# Editing a minibinder against a DUF2441 protein

The target, a DUF2441 domain-containing protein from Heyndrickxia camelliae: MYKESKAMQYYLVTNDTYNYGTEIPLTNYEQPNFEKDENYHLYLIEMIFEDIRKTHYNECPSRLNALFLINGEENAKNIAYSMDKRYVYEVDMNAEGTSKEFDDHWVELCNKVSYETIKEYAHNYFSGKASDESKFFTLFNGKGIIKESIPFL

The starting design, a 90-residue minibinder: MKKIKDMSQEEVLELNEDIFALFKLAKEVALKEGGLTKKEFLKNLSTSKGRYAQFDKLYPSAKKIFSSSALKESFKRAKKAYNFMKEENQ

Predicted complex (target, then binder):
């Protein structure tokens, strides 16, 4: 059966509130607060991923300076539940910028694994490989504008 | 009642607060009383049909367990929000 694709609709899933028409701030990478140490391993994982991206996948948006959006209403709701987020917004992406979809589960798998395994998972992530428990985000390095909030049930 | 298309941004955010409260209570019941893992619970929520089925299954048990006066008012508000969403999903 041939289906005409619906227009893509992207969503922001968050615990923050935004007014209609607000431009979503790009998440500039800020160093974890190293005084507490609990975030340092997450920082290292992100740096390894960025290193692999710069070296082998430089056409992809950087996780360190991008919006993390979700394609599809059902996907957005699933991610809200899995990450304990209470708000879901429709987002308009401007025509400028690059977007690409990646499976964030590869990042989640990096806890307590070797440096070589983290590099392997970074390759899986940026090459677009799906894991067994995929959690897809679309990284977008352009402007995203908040639209309607939606109920997530 | 008011339709979702007619709700203000703030009204939708309040609705989501009530749904989130219901989700957290349903999750607690599913994990502690229902014998589900977190992974199984989230898998059951992966579709719209599954979400409504999961909340329908667990809501009576959650009401029974959390019948204190404070929790009872939270459940009344969350139940109203849930039923509103069920009608809108039709």
């Amino acid at each position: 059966m041939y289906k005409e694709s619906k227009a893509m609709q992207y969503y922001l899933v968050t615990n923050d509130t935004y007014n209609y028409g607000t431009e979503i701030p790009l998440t500039n990478y800020e160093q974890p607060n190293f005084e507490k140490d609990e975030n340092y391993h997450l920082y290292l994982i992100e740096m390894i991923f960025e290193d692999i991206r710069k070296t082998h996948y430089n056409e992809c948006p950087s996780r360190l300076n991008a919006l993390f959006l979700i394609n599809g209403e059902e996907n957005a709701k699933n991610i809200a539940y899995s990450m304990d987020k209470r708000y879901v917004y429709e987002v308009d992406m401007n025509a400028e910028g690059t977007s690409k979809e990646f499976d964030d589960h590869w990042v989640e798998l990096c806890n307590k694994v070797s440096y070589e395994t983290i590099k392997e998972y970074a390759h899986n992530y940026f090459s677009g490989k799906a894991s067994d428990e995929s959690k897809f985000f679309t990284l977008f390095n352009g402007k995203g504008i908040i639209k309607e909030s939606i109920p997530f049930l | 009642m008011k339709k979702i298309k007619d709700m203000s941004q703030e009204e939708v955010l309040e609705l989501n607060e009530d749904i989130f409260a219901l989700f957290k209570l349903a999750k607690e019941v599913a994990l502690k009383e229902g014998g589900l893992t977190k992974k199984e619970f989230l898998k059951n929520l992966s579709t719209s049909k599954g979400r409504y089925a999961q909340f329908d299954k667990l809501y009576p048990s959650a009401k029974k367990i959390f019948s204190s006066s404070a929790l009872k008012e939270s459940f009344k508000r969350a139940k109203k929000a849930y039923n509103f969403m069920k009608e809108e999903n039709q």

The site centers on the target's C-terminal tail, Ser149 to Leu153, and a nearby stretch from Glu74 to Tyr89 that passes through helix, loop and strand. The binder lays its first helix along the tail and the target's Asp84 to Tyr87, while its other helices approach the target's Tyr81 and Leu153.

Every structure and outcome here is computed, with no experimental confirmation. Each design edits the best binder so far, the incumbent, and is compared with it.

## Design 1: E17W and Y52Q

The binder's Glu17 forms a salt bridge with the target's Arg86 and both hydrogen-bonds to and rests against Tyr87. The binder's Tyr52 touches the target's Leu153.

The result is a large predicted loss, with no reliable pose. Tryptophan cannot supply the salt bridge and glutamine offers leucine less nonpolar surface, so either edit could be responsible.

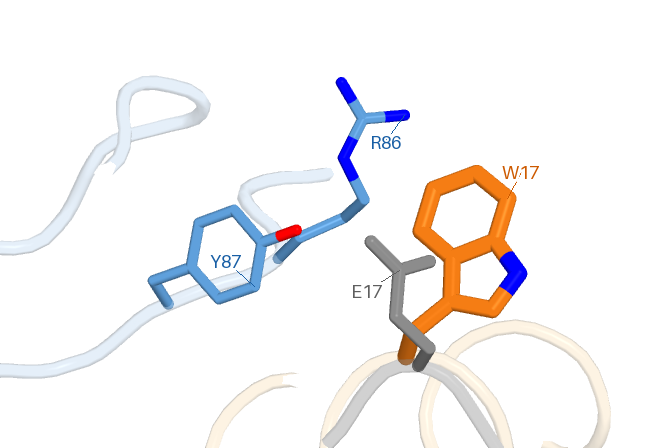
E17W beside the target's Arg86 and Tyr87, with the old side chain gray, the new one orange and target residues blue. The close-ups each come from a single predicted structure, whose polar contacts are dashed; the discussion ignores those that don't recur across predictions.

## Design 2: N16E and K24R

The binder's Asn16 hydrogen-bonds to the backbone of the target's Ile150 and Phe152 and lies against Pro151 and Phe152. The binder's Lys24 pairs with the target's Asp84.

This design ranks far worse and cannot be placed confidently. Arginine keeps the positive charge, so suspicion falls on Glu16: an asparagine amide can both donate and accept hydrogen bonds, whereas a carboxylate only accepts.

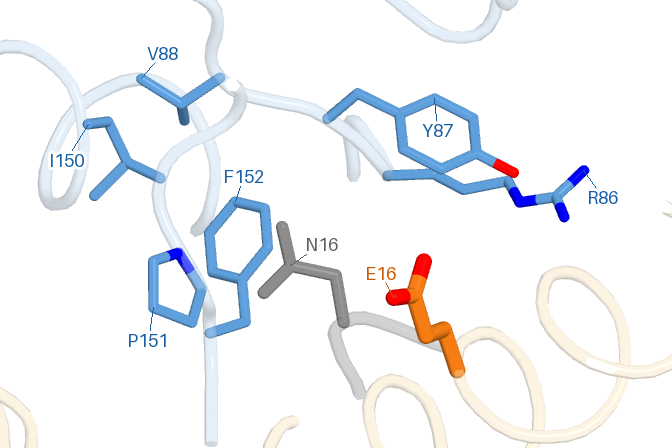
N16E among the target's Tyr87, Ile150, Pro151 and Phe152.

## Design 3: F23Y, K24M, D56S and Y59F

The binder's Phe23 rests on the target's Tyr81, next to the salt bridge from Lys24 to the target's Asp84. Binder residues Asp56 and Tyr59, in helix 3, make no lasting target contact.

The design is predicted to bind better and becomes the incumbent. Tyr23 keeps the ring contact and adds hydrogen bonds to the target's Asp84 and Tyr81 backbone. Met24 only grazes Asp84, and Ser56 and Phe59 stay off the interface. The new hydroxyl plausibly makes up for the lost salt bridge, though it is not tested alone and several other contacts shift.

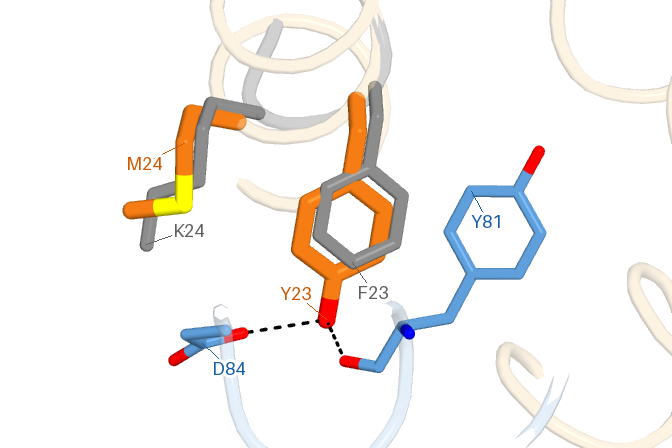
F23Y and K24M with the target's Tyr81 and Asp84.

## Design 4: I4L and S67G

The binder's Ile4, in the opening loop, touches the target's Pro151. Ser67, in binder helix 3, has no steady partner on the target.

A predicted gain carries both edits forward. Leu4 still meets Pro151, and Gly67 stays out of contact. The binder's Asn16, Phe20 and Tyr52 pick up packing against the target's Pro151, Phe152 and Leu153, respectively. The tail may sit more snugly, but the contacts don't reveal which edit helps.

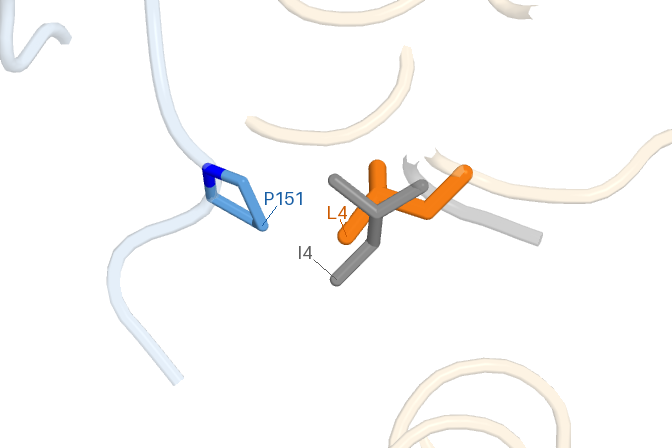
I4L next to the target's Pro151.

## Design 5: V12I and L42Q

The binder's Val12 sits against the target's Ser149 and Ile150. Leu42, in binder helix 2, covers the target's Tyr81 and Ser82.

This version is expected to be a much weaker binder. Ile12 keeps valine's contacts and reaches the target's Pro151, while Gln42 hardly meets its former partners. Losing a nonpolar cover over the Tyr81 ring seems the likelier cause, although the extra bulk at binder position 12 may contribute.

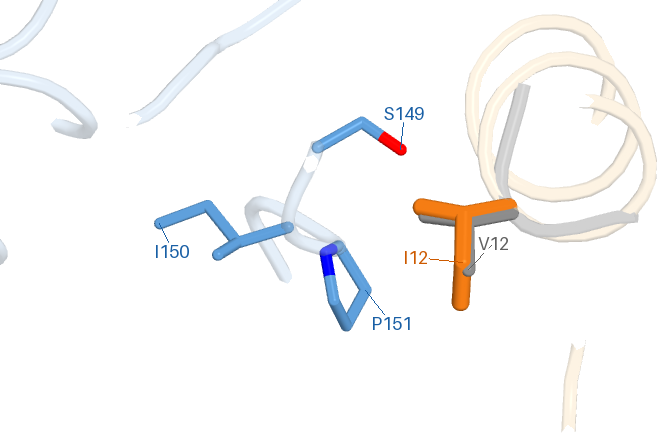
V12I against the target's Ser149, Ile150 and Pro151.

## Design 6: E17V and F20Y

The binder's Glu17 engages the target's Arg86 and Tyr87, while its Phe20 lies across the target's Asp84, Lys85, Arg86 and Phe152.

The pair ranks far worse, leaving no trustworthy pose. Valine, like tryptophan earlier, removes the charge facing Arg86. Tyrosine may also bring a hydroxyl into a spot with no room or partner for it.

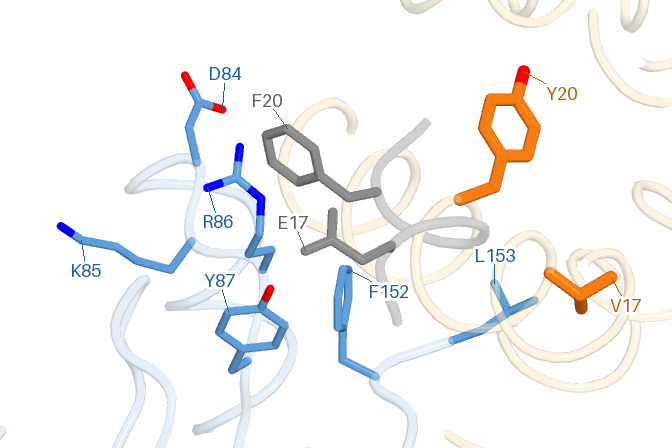
F20Y and E17V laid onto the incumbent's pose, near the target's Asp84, Lys85, Arg86 and Tyr87.

## Design 7: N16D and L42N

The binder's Asn16 bonds to the backbone of the target's tail, and its Leu42 leans on the target's Tyr81 and Ser82.

The predicted loss is large, and the binder's placement becomes uncertain. Aspartate has nearly asparagine's shape but lacks its donor group, while Asn42 again makes a nonpolar contact polar. Both echo earlier edits without settling which matters more.

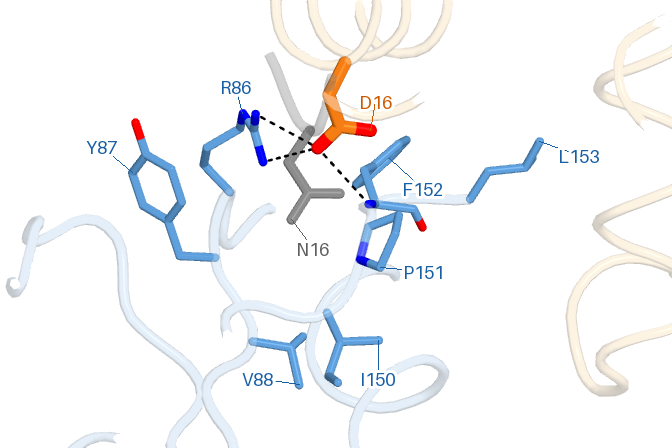
N16D near the target's Ile150, Pro151 and Phe152.

## Design 8: Q9N, V12A, Y52L and F55Y

The binder's Gln9 hydrogen-bonds to the target's Ser149 and the backbone of Lys147 and Ser149, with binder Val12 alongside the tail. In binder helix 3, Tyr52 and Phe55 touch the target's Leu153, and Phe55 also meets Tyr81.

This design is predicted to bind far worse, and no dependable pose emerges. Shortening Gln9 and Val12 could loosen one end of the tail while the helix 3 edits disturb the other, but the effects cannot be separated.

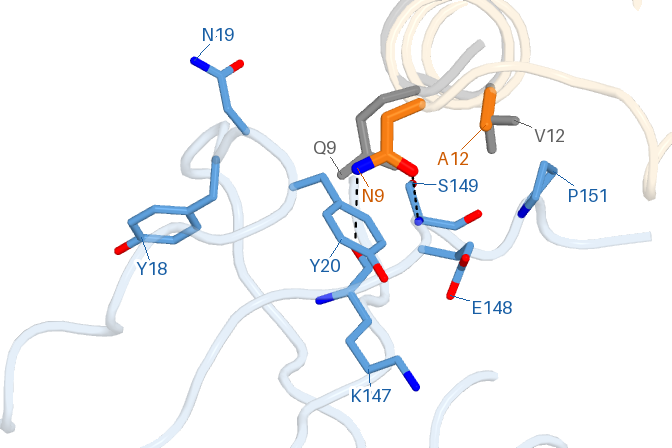
Q9N and V12A by the target's Lys147, Glu148, Ser149 and Pro151.

## Design 9: V12R and L13R

The binder's Val12 contacts the target's Ser149 and Ile150, and its Leu13 nestles against the target's Thr17, Tyr87 and Tyr89.

The design ranks far worse despite new polar contacts. Arg12 forms a salt bridge with the target's Glu148 and bonds to the Ser149 backbone, while Arg13 bonds to the target's Tyr18 backbone. However, packing on Ile150 and Tyr89 disappears, as do the binder's Gln9 hydrogen bonds to Lys147 and Ser149. Long, charged side chains seem a poor trade for compact nonpolar ones here.

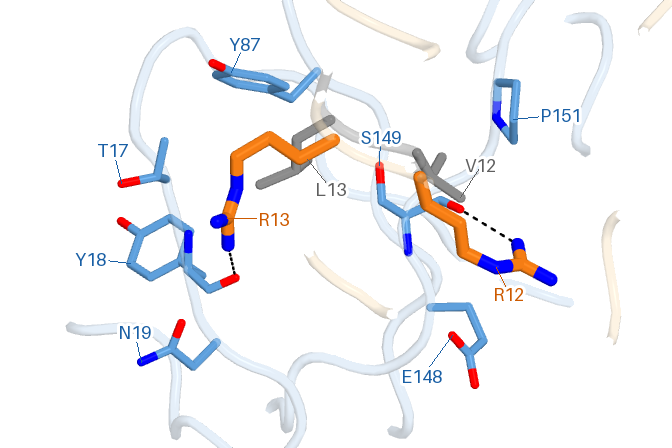
L13R and V12R among the target's Thr17, Tyr18, Tyr87, Glu148 and Ser149.

## Design 10: V12H and R51K

Binder Val12 again starts against the target's Ser149 and Ile150. The binder's Arg51 pairs with the target's Glu74 and lies on Tyr81 and Leu153, close to the like-charged Lys77.

A much weaker binder is expected. His12 hydrogen-bonds to the target's Ser149 and touches Pro151 but leaves Ile150. Lys51 keeps its packing and bonds to the Leu153 backbone, yet loses Glu74. The new hydrogen bonds apparently fail to repay what is given up.

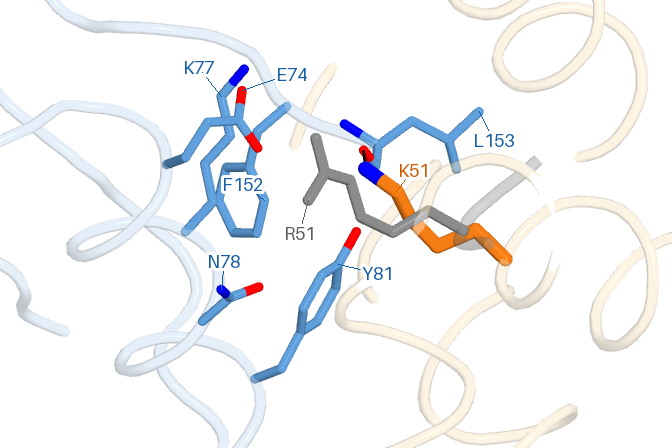
R51K with the target's Glu74, Lys77, Tyr81 and Leu153.

## Design 11: I19T and L71K

The binder's Ile19 touches the target's Pro151, Phe152 and Leu153. Leu71, in a binder loop, has no persistent target contact.

This design ranks better and takes over as incumbent. Thr19 retains Phe152 and Leu153, and the binder's Val12 now meets Pro151 instead. Lys71 remains off the interface, while binder residues Gln9 and Leu13 shed some contacts. A smaller residue at position 19 may let the tail settle, or lysine may suit the loop better; the contacts offer no clear explanation.

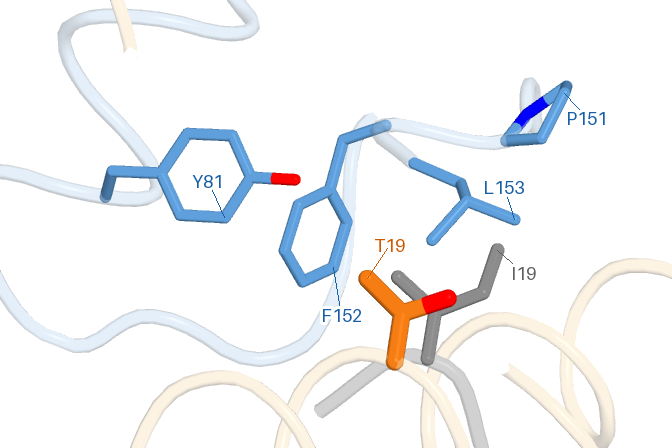
I19T beside the target's Pro151, Phe152 and Leu153.

## Design 12: L4I, Q9E, L13N and Y23W

The binder's Leu4 touches the target's Pro151, and its Gln9 meets the target's Glu148 and Ser149. Binder Leu13 rests on the target's Tyr87, Tyr89 and Ser149, while binder Tyr23 engages the target's Tyr81 and Asp84.

The combination is predicted to bind worse. Ile4 keeps its contact and Trp23 preserves tyrosine's hydrogen bonds. Glu9 retains only its backbone bond to Ser149 and puts an acid beside Glu148, while Asn13 bonds to Ser149 but gives up Tyr89. Charge repulsion and thinner packing are plausible causes.

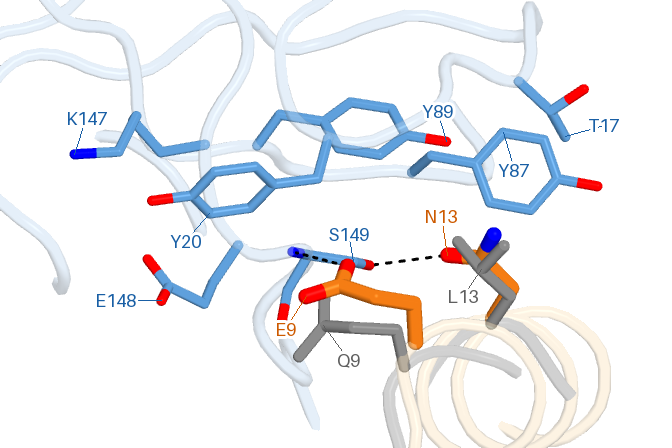
Q9E and L13N near the target's Tyr87, Tyr89, Glu148 and Ser149.

## Design 13: G34F and K80R

Neither Gly34 in binder helix 1 nor Lys80 in binder helix 4 holds a contact with the target.

The ranking is essentially unchanged, so the incumbent stays. Phe34 and Arg80 also remain clear of the target, which probably explains the indifference.

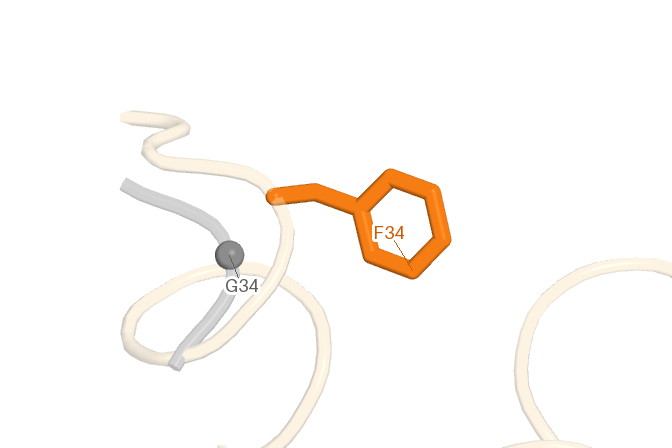
G34F, with no target residue close enough to draw.

## Design 14: F84Y and M85L

In binder helix 4, Phe84 brushes the target's Leu153 and Met85 packs against it.

These modest-looking edits bring a large predicted loss and no credible pose. An added hydroxyl, or a branched side chain replacing flexible methionine, may spoil the fit around the target's last residue or within the binder itself.

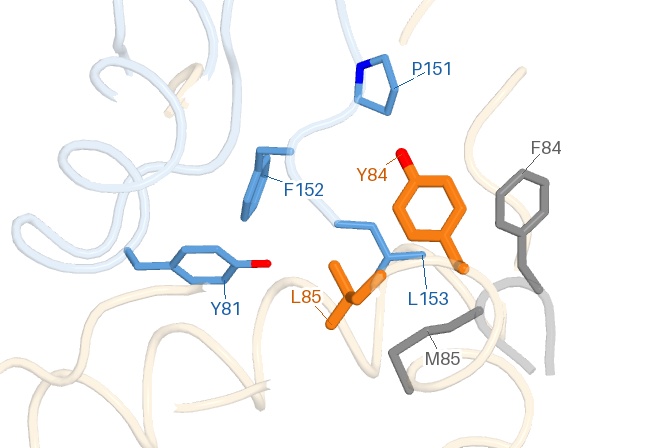
F84Y and M85L laid onto the incumbent's pose, near the target's Pro151, Phe152 and Leu153.

## Design 15: G34F and N83K

The binder's Gly34 and Asn83, the latter in helix 4, both lack steady target contacts.

Predicted binding stays about level, and neither edit is kept. The new side chains find no partner on the target, and the binder's Asn16 slips off the target's Pro151 without evident cost.

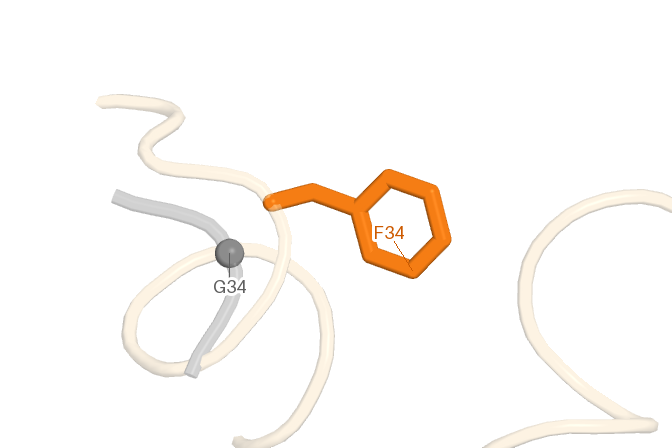
G34F, shown without target residues because none is near enough.

## Design 16: F20I and L22A

The binder's Phe20 spans the target's Asp84, Lys85 and Arg86, while its Leu22 only skims the target's Leu153.

The design ranks far worse, with its pose unresolved. Isoleucine lacks the broad, flat ring, and alanine may leave a gap in the binder's own packing. Together with F20Y, this suggests a close fit for phenylalanine, though neither edit is tested alone.

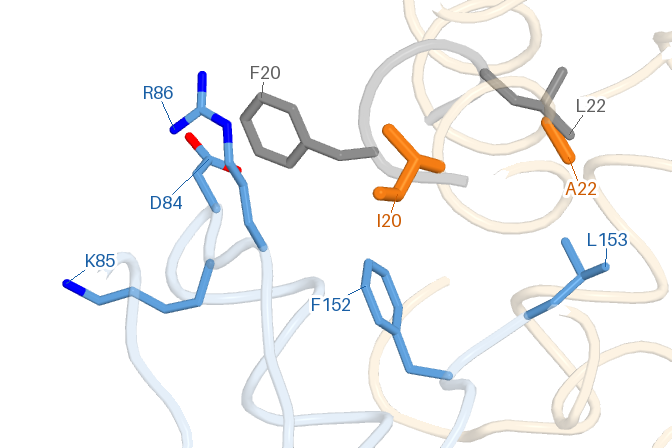
F20I and L22A laid onto the incumbent's pose, by the target's Asp84, Lys85, Arg86 and Leu153.

## What this target wants

The best binder overall is design 11, which carries I4L, I19T, F23Y, K24M, D56S, Y59F, S67G and L71K. It ranks far better than the start and has a confidently predicted interface.

Its sequence: MKKLKDMSQEEVLELNEDTFALYMLAKEVALKEGGLTKKEFLKNLSTSKGRYAQFSKLFPSAKKIFGSSAKKESFKRAKKAYNFMKEENQ

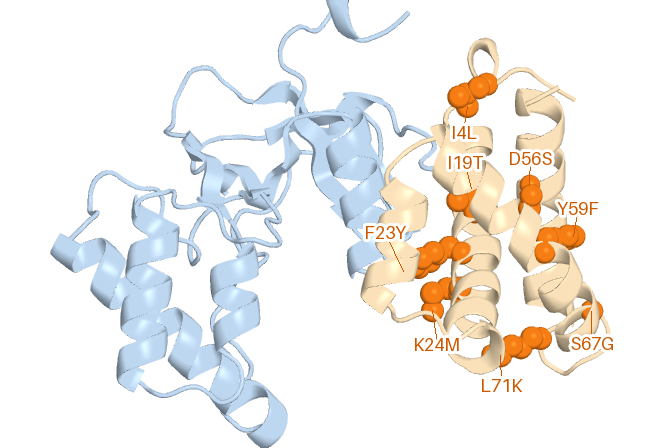
The final complex, with the target pale blue, the binder pale orange and side chains that differ from the start as orange spheres.

Because edits always come in groups, preferences at single positions are inferences. Along the target's tail, the predictions favor nonpolar side chains at binder positions 4, 12 and 85, with valine at 12, and they accommodate a small threonine at 19. They also favor the neutral amides Gln9 and Asn16 for hydrogen bonding to the tail's backbone.

On the neighboring stretch, they favor binder Leu13 against the target's Tyr87 and Tyr89, an acid at position 17 facing Arg86, and Phe20 across Asp84 to Arg86. The target's Tyr81 appears to suit a surround of binder Leu42, Leu45, Phe55 and Arg51, the last also reaching the target's Glu74. At binder position 23, they favor a ring that also donates a hydrogen bond, as tyrosine does.

The predictions argue against acids at binder positions 9 and 16, polar replacements at 13 and 42, resizing Val12, and replacing Glu17 or Phe20. A new hydrogen bond or salt bridge is not expected to help much if it displaces the packing already there.